User: The target is a DUF1902 domain-containing protein from Rhizobiaceae: MAIYKKVSHRHIRKETDLVVTLIEGLGGPCAFLTDPAQGRDTIPIPVEEALAGAEQVIAGAPAPRELVVVDEEDLWDERWGTLTPDPERTIR

The starting binder is a nanobody: QVQLVESGGGLVQPGGSLRLSCAASGRGFVGYVMNWVRQPPGKGLEWVSGITPYGVTTTYADSVEGRFTIIRDNDKKMVYLQMTSLKTEDTAVYYCARTRIGGEKLDYEGQGTQVTVSS

In silico complex, binder last:
């Protein structure tokens, strides 16, 4: 079971984070995958696809990157893994 | 459900500038694509501009590209439309709208803000 880090949008690190942001779709939760350092984001995609895409970018990156999750509407589902708040990065 | 309130419209001469504001409250702002749409007199809605959740990508209708800038402030839950080089064709009611995922294209429910470009 994978473990993911929850952060507030206020605490995103633009140079190193890959950001999976959960949003509500009509068919259930979906996500944006945003790479701020590269100036890129996806269209809304399935949450598992966004998580896997971020892991692929991290695996191929020349320097360490971190996958973080923003979930302001509490949409996380345990089937995707464990979402653990970062106590220093979840304060609004 | 997000609530969106537009403001900042007014009467301006051609070539002038104006900044529209959209205040969001409720749930569902951060993480969503936000948009400006407009309705010129006697016409249907026209999409103007969109911005992704963290402002990484902005998009514009051909008719406004180079003149309008969409900006968001997630901390304040605000979206702005900075308009420059205004033309009479930009006269419209402007609405702020959230992209609806999965079925409909845009959520908007505000009264809009009137922009009138006239000599």
């Amino acid at each position: 079971m994978a473990i993911y880090k929850k952060v507030s949008h206020r605490h995103i690190r633009k140079e190193t984070d890959l950001v999976v942001t959960l949003i509500e779709g009509l068919g259930g939760p979906c996500a944006f995958l945003t790479d701020p350092a590269q100036g890129r984001d996806t269209i809304p995609i399935p949450v598992e696809e966004a998580l896997a895409g971020a892991e692929q970018v991290i695996a191929g990156a020349p320097a360490p990157r971190e996958l973080v999750v923003v979930d302001e509407e509490d949409l996380w589902d345990e089937r995707w893994g464990t979402l653990t708040p970062d106590p220093e990065r979840t304060i609004r | 459900q997000v609530q969106l309130v537009e403001s900042g419209g007014g009467l301006v001469q051609p070539g002038g500038s104006l900044r529209l504001s959209c205040a969001a409250s409720g749930r569902g702002f951060v993480g969503y694509v936000m948009n400006w749409v407009r309705q010129p007199p006697g016409k249907g809605l026209e999409w103007v501009s969109g911005i992704t959740p963290y402002g990484v990508t902005t998009t514009y209708a051909d008719s406004v590209e180079g003149r309008f800038t969409i900006i968001r402030d997630n901390d304040k839950k605000m979206v702005y439309l900075q308009m420059t080089s205004l033309k009479t064709e930009d006269t419209a009611v402007y609405y702020c709208a959230r992209t609806r995922i999965g079925g409909e294209k845009l959520d908007y429910e505000g009264q809009g803000t009137q922009v009138t470009v006239s000599s």

How does it sit on the target?

Reply: Every structure and outcome here is a model's prediction, untested by experiment. Numbering runs sequentially along each chain, without an antibody scheme.

Around the binder's first loop, Val30, Tyr32 and Val33 meet target His9, Ile23 and Phe32, respectively. Its second loop lays Tyr54 on a largely nonpolar patch, while Thr52 and Thr57 hydrogen-bond to target Asp41. In the third loop, Ile101 makes a backbone hydrogen bond with target Leu26. Framework Asp75 forms a salt bridge with target Arg10.

User: In what direction, if any, would Tyr32→Val with Pro53→Phe move binding?

Reply: Downward, the model predicts. Tyr32 rests against target Ile23 and hydrogen-bonds to Glu73 and the Glu24 backbone; valine keeps none of this. Binder position 53 trades target Phe32 for His9. Either edit could be responsible.

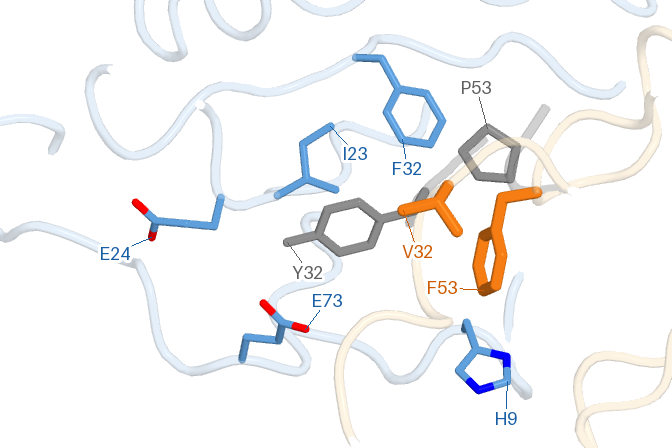
Tyr32→Val and Pro53→Phe near target His9, Ile23, Phe32 and Glu73, with old side chains gray, new ones orange and target residues blue. Only one of the repeated predictions is pictured each time, with dashes for its possible hydrogen bonds; the text goes by what most predictions agree on, which may be fewer bonds.

User: Does the candidate with Val30→Lys and Tyr54→Ser bind more tightly than the starting design?

Reply: No, far less tightly by prediction. Val30 normally touches target His9 and Glu72, and Tyr54 covers target Ile12, Val19, Thr21 and Thr34. Serine may leave that patch bare, but no reliable pose emerges to confirm it.

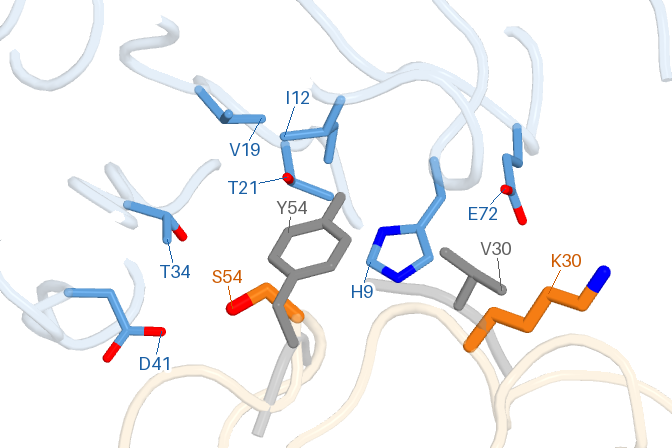
Val30→Lys and Tyr54→Ser with target His9, Ile12, Val19, Thr21 and Glu72.

User: Is Gly31→Leu with Tyr32→Trp beneficial, detrimental or neutral?

Reply: Neutral in the model, so neither edit is kept. Tryptophan loses the tyrosine's contacts, while Leu31 reaches target Glu73 where glycine only grazed the surface, perhaps compensating.

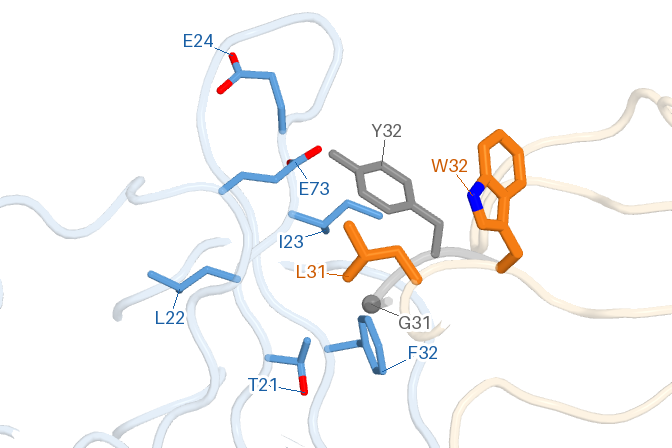
Gly31→Leu and Tyr32→Trp with target Ile23, Glu24 and Glu73.

User: Would Tyr32→Phe with Val33→Met disrupt binding?

Reply: Yes, predicted binding is severely disrupted. The binder loses a hydrogen-bonding hydroxyl and lengthens the side chain facing target Phe32. Either could matter, but the model cannot place this candidate confidently.

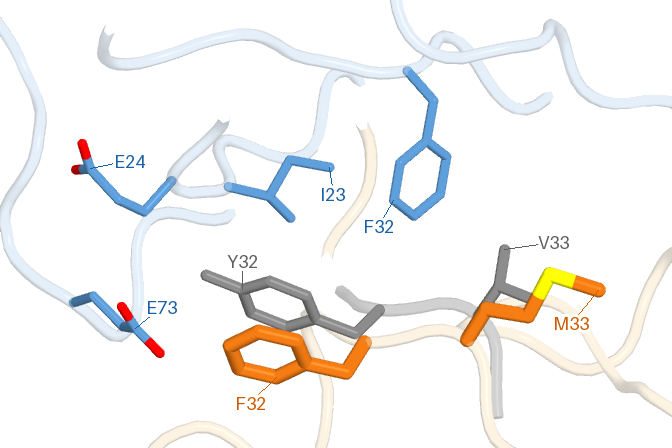
Tyr32→Phe and Val33→Met with target Ile23, Glu24, Phe32 and Glu73.

User: How would you describe the impact of Tyr32→His with Gly102→Asp?

Reply: Negative, according to the prediction. Histidine still meets target Ile23 but loses the hydrogen bonds to Glu24 and Glu73. Asp102, like glycine, only brushes target Leu26, so the lost bonds are a plausible but unproven cause.

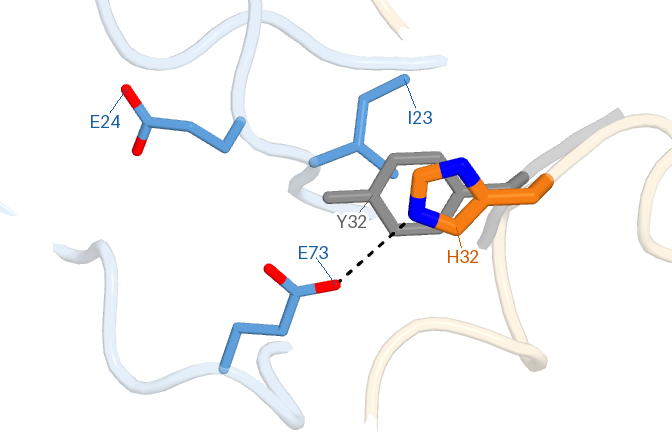
Tyr32→His with target Ile23, Glu24 and Glu73.

User: Characterise the outcome of Val30→Arg with Val33→Phe.

Reply: Greatly impaired binding is predicted, with no dependable pose. The compact valines sit against target His9, Glu72 and Phe32, where larger replacements may not fit.

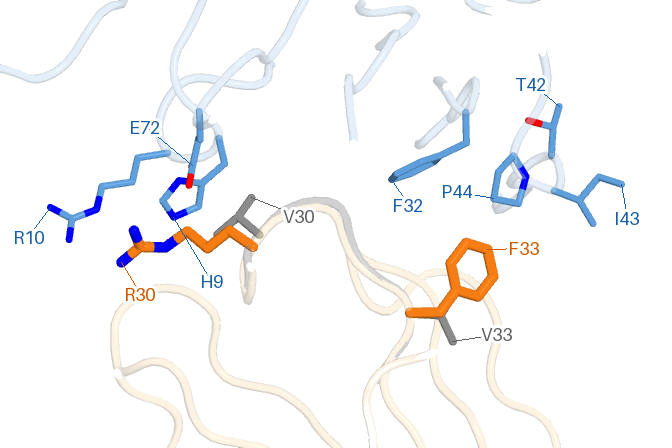
Val30→Arg and Val33→Phe with target His9, Phe32 and Glu72.

User: Which way would Val33→His with Thr52→Asn move binding?

Reply: Sharply downward in the model. Histidine brings polarity to a nonpolar contact with target Phe32, and asparagine may miss threonine's hydrogen bond to target Asp41. Without a trustworthy structure, both remain guesses.

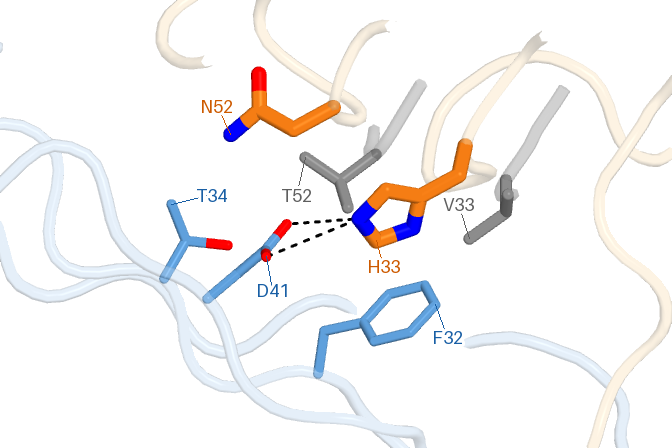
Val33→His and Thr52→Asn with target Phe32, Thr34 and Asp41.

User: Does Ile101→Pro with Gly103→His give tighter binding than the starting design?

Reply: Yes, tighter binding is predicted, making this the best design so far. Proline retains isoleucine's contacts with target Ile23, Gly25, Cys30 and Pro44 and the backbone bond to Leu26, and its ring may stiffen the loop. His103 lies against target Leu26, which glycine scarcely reached. Elsewhere, binder Arg27 gains a salt bridge to target Asp74 and a hydrogen bond to the Glu72 backbone.

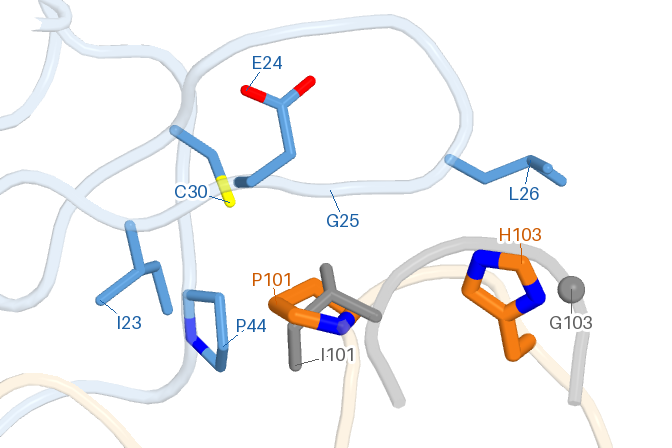
Ile101→Pro and Gly103→His with target Ile23, Gly25, Leu26, Cys30 and Pro44.

User: On that new design, which label fits Thr52→Asn with His103→Gly: beneficial, detrimental or neutral?

Reply: Strongly detrimental, as modelled, with no convincing placement. The edits remove the ring against target Leu26 and alter a partner of target Asp41. Both candidates carrying Asn52 fare badly, though neither isolates it.

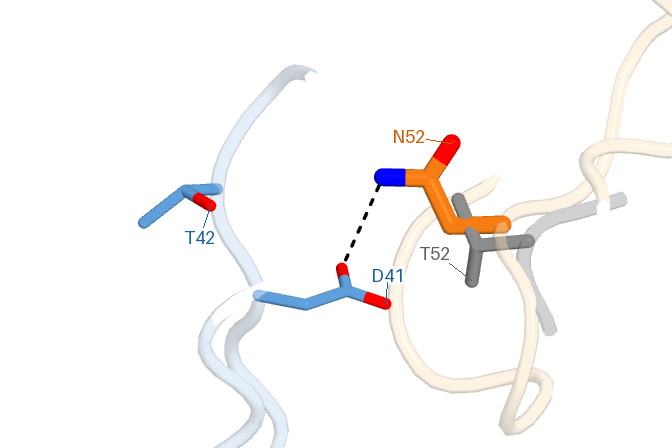
Thr52→Asn with target Asp41 and Thr42.

User: Would Tyr54→Val alone disrupt binding?

Reply: Yes, predicted binding weakens. Valine keeps only target Thr34, losing Ile12, Val19 and the hydrogen bond to Thr21. The patch seems to need tyrosine's reach, and new contacts from binder Val56 and Asn74 do not make up the difference.

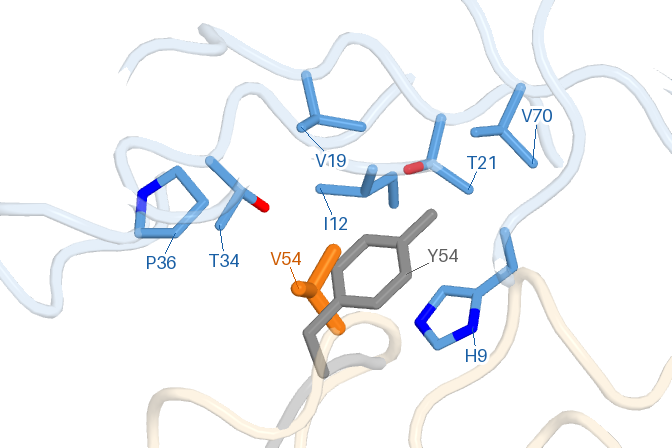
Tyr54→Val with target Ile12, Val19, Thr21 and Thr34.

User: What is the impact of Pro101→Thr?

Reply: Negative, the model suggests. Threonine keeps the backbone bond to target Leu26 but loses touch with Cys30. A more polar, less constrained residue probably suits this nonpolar site less well.

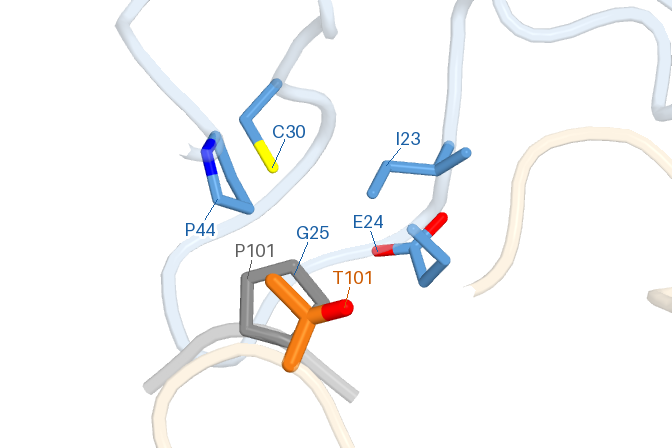
Pro101→Thr with target Ile23, Gly25, Cys30 and Pro44.

User: Characterise the outcome of Leu106→Phe.

Reply: Improved binding is predicted, and the edit is carried forward. Neither residue steadily touches the target. Binder Arg100 gains contact with target Leu26, hinting at a shift in the third loop, but the contacts do not establish a cause.

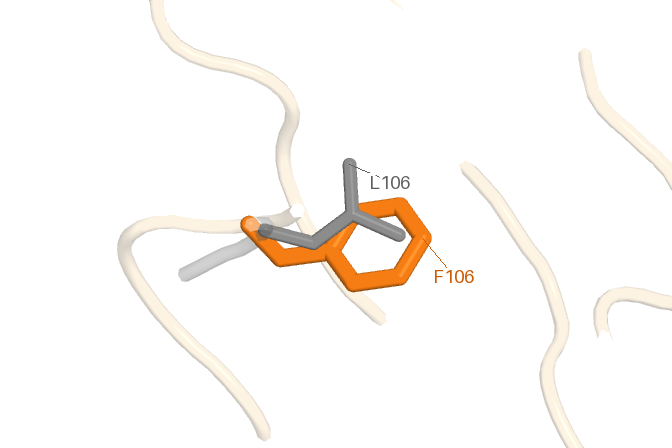
Leu106→Phe, with no target residue close enough to draw.

User: In what direction would the reversal Pro101→Ile move binding now?

Reply: Downward, by prediction. Isoleucine here misses target Cys30, binder Arg27 loses its bonds to target Glu72 and Asp74, and binder Arg100 leaves target Leu26. This single edit shows that proline itself contributes, possibly by setting the loop's shape.

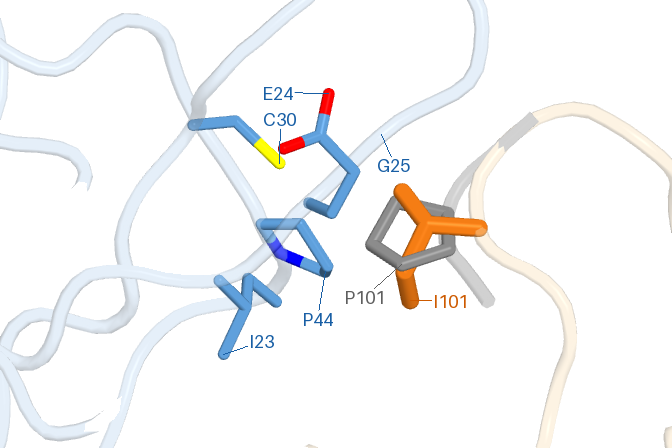
Pro101→Ile with target Ile23, Gly25, Cys30 and Pro44.

User: Does the candidate with Met34→Ile and His103→Phe bind more tightly than the best design so far?

Reply: Yes, more tightly in the model, and both edits are kept. Phenylalanine replaces histidine against target Leu26, plausibly a better nonpolar match, although binder Arg100 loses its contact there. Position 34 has no steady target contact before or after and usually faces a nanobody's core, so it could act indirectly. The credit cannot be divided.

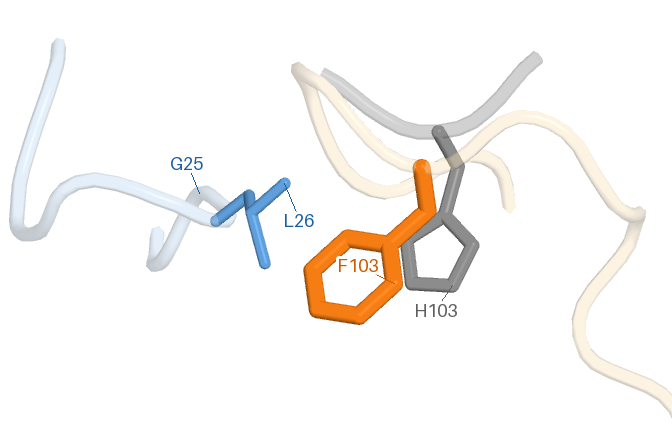
His103→Phe with target Gly25 and Leu26.

User: Choose a label for Gly102→Ala: beneficial, detrimental or neutral.

Reply: Detrimental, as computed. Alanine makes fuller contact with target Leu26 than glycine does, so contacts do not explain the decline. The loop may need a backbone shape that glycine adopts more easily.

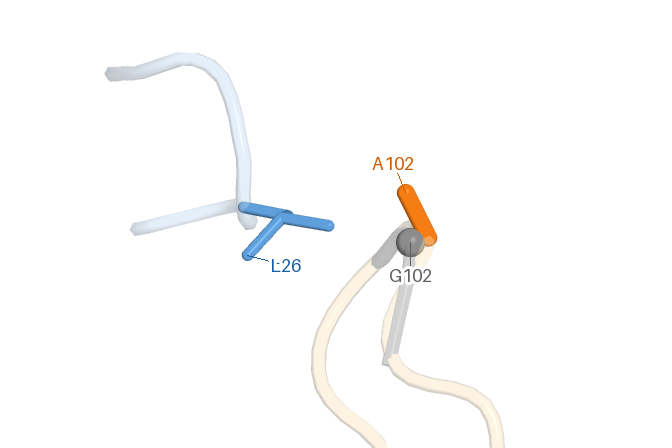
Gly102→Ala with target Leu26.

User: Would Val30→Leu with Pro101→Ile disrupt binding?

Reply: Yes, a large loss is predicted. Leu30 still touches target His9 and Glu72 but lacks the backbone hydrogen bond that Val30 now makes to Glu72. Ile101 loses target Gly25, Cys30 and the bond to Leu26, and binder Arg27 again loses its bonds. Both edits may contribute.

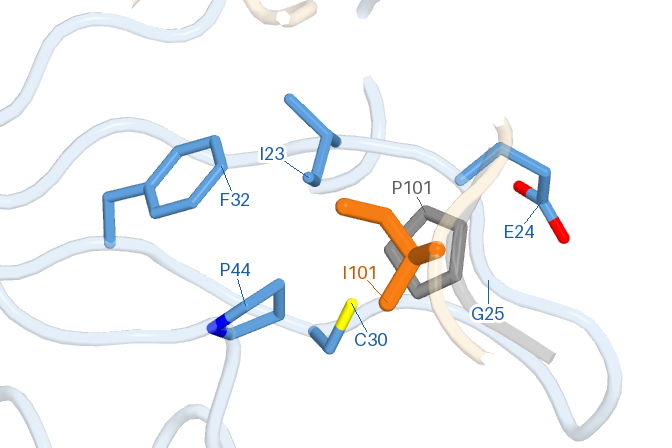
Pro101→Ile with target Ile23, Gly25, Cys30 and Pro44.

User: Which design comes out best overall?

Reply: The one carrying Met34→Ile, Ile101→Pro, Gly103→Phe and Leu106→Phe. It is predicted to bind far better than the start, with a confidently modelled interface.

Its sequence is: QVQLVESGGGLVQPGGSLRLSCAASGRGFVGYVINWVRQPPGKGLEWVSGITPYGVTTTYADSVEGRFTIIRDNDKKMVYLQMTSLKTEDTAVYYCARTRPGFEKFDYEGQGTQVTVSS

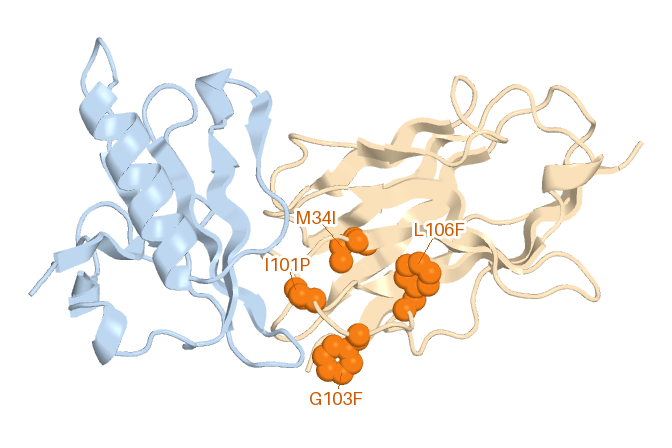
The whole final complex, with the target pale blue, the binder pale orange and side chains that differ from the start as orange spheres.

User: What does this target want from a binder?

Reply: The predictions favor a third loop fitted to the nonpolar surface around target Ile23, Leu26, Cys30 and Pro44: proline at 101, glycine at 102 and an aromatic ring at 103, though that ring is only ever changed alongside another edit. Binder Phe106 helps without steady contact.

They also favor binder Tyr54 spanning target Ile12, Val19 and Thr21. Paired edits give less direct support for compact valines at 30 and 33, hydrogen-bonding Tyr32, and Thr52 facing target Asp41. Binder Arg27 and Asp75 supply opposite charges to target Asp74 and Arg10, although neither is varied.

The predictions discourage shrinking Tyr54, replacing Pro101 or Gly102 and, more tentatively, enlarging those two valines. An added contact alone is no guarantee of better predicted binding.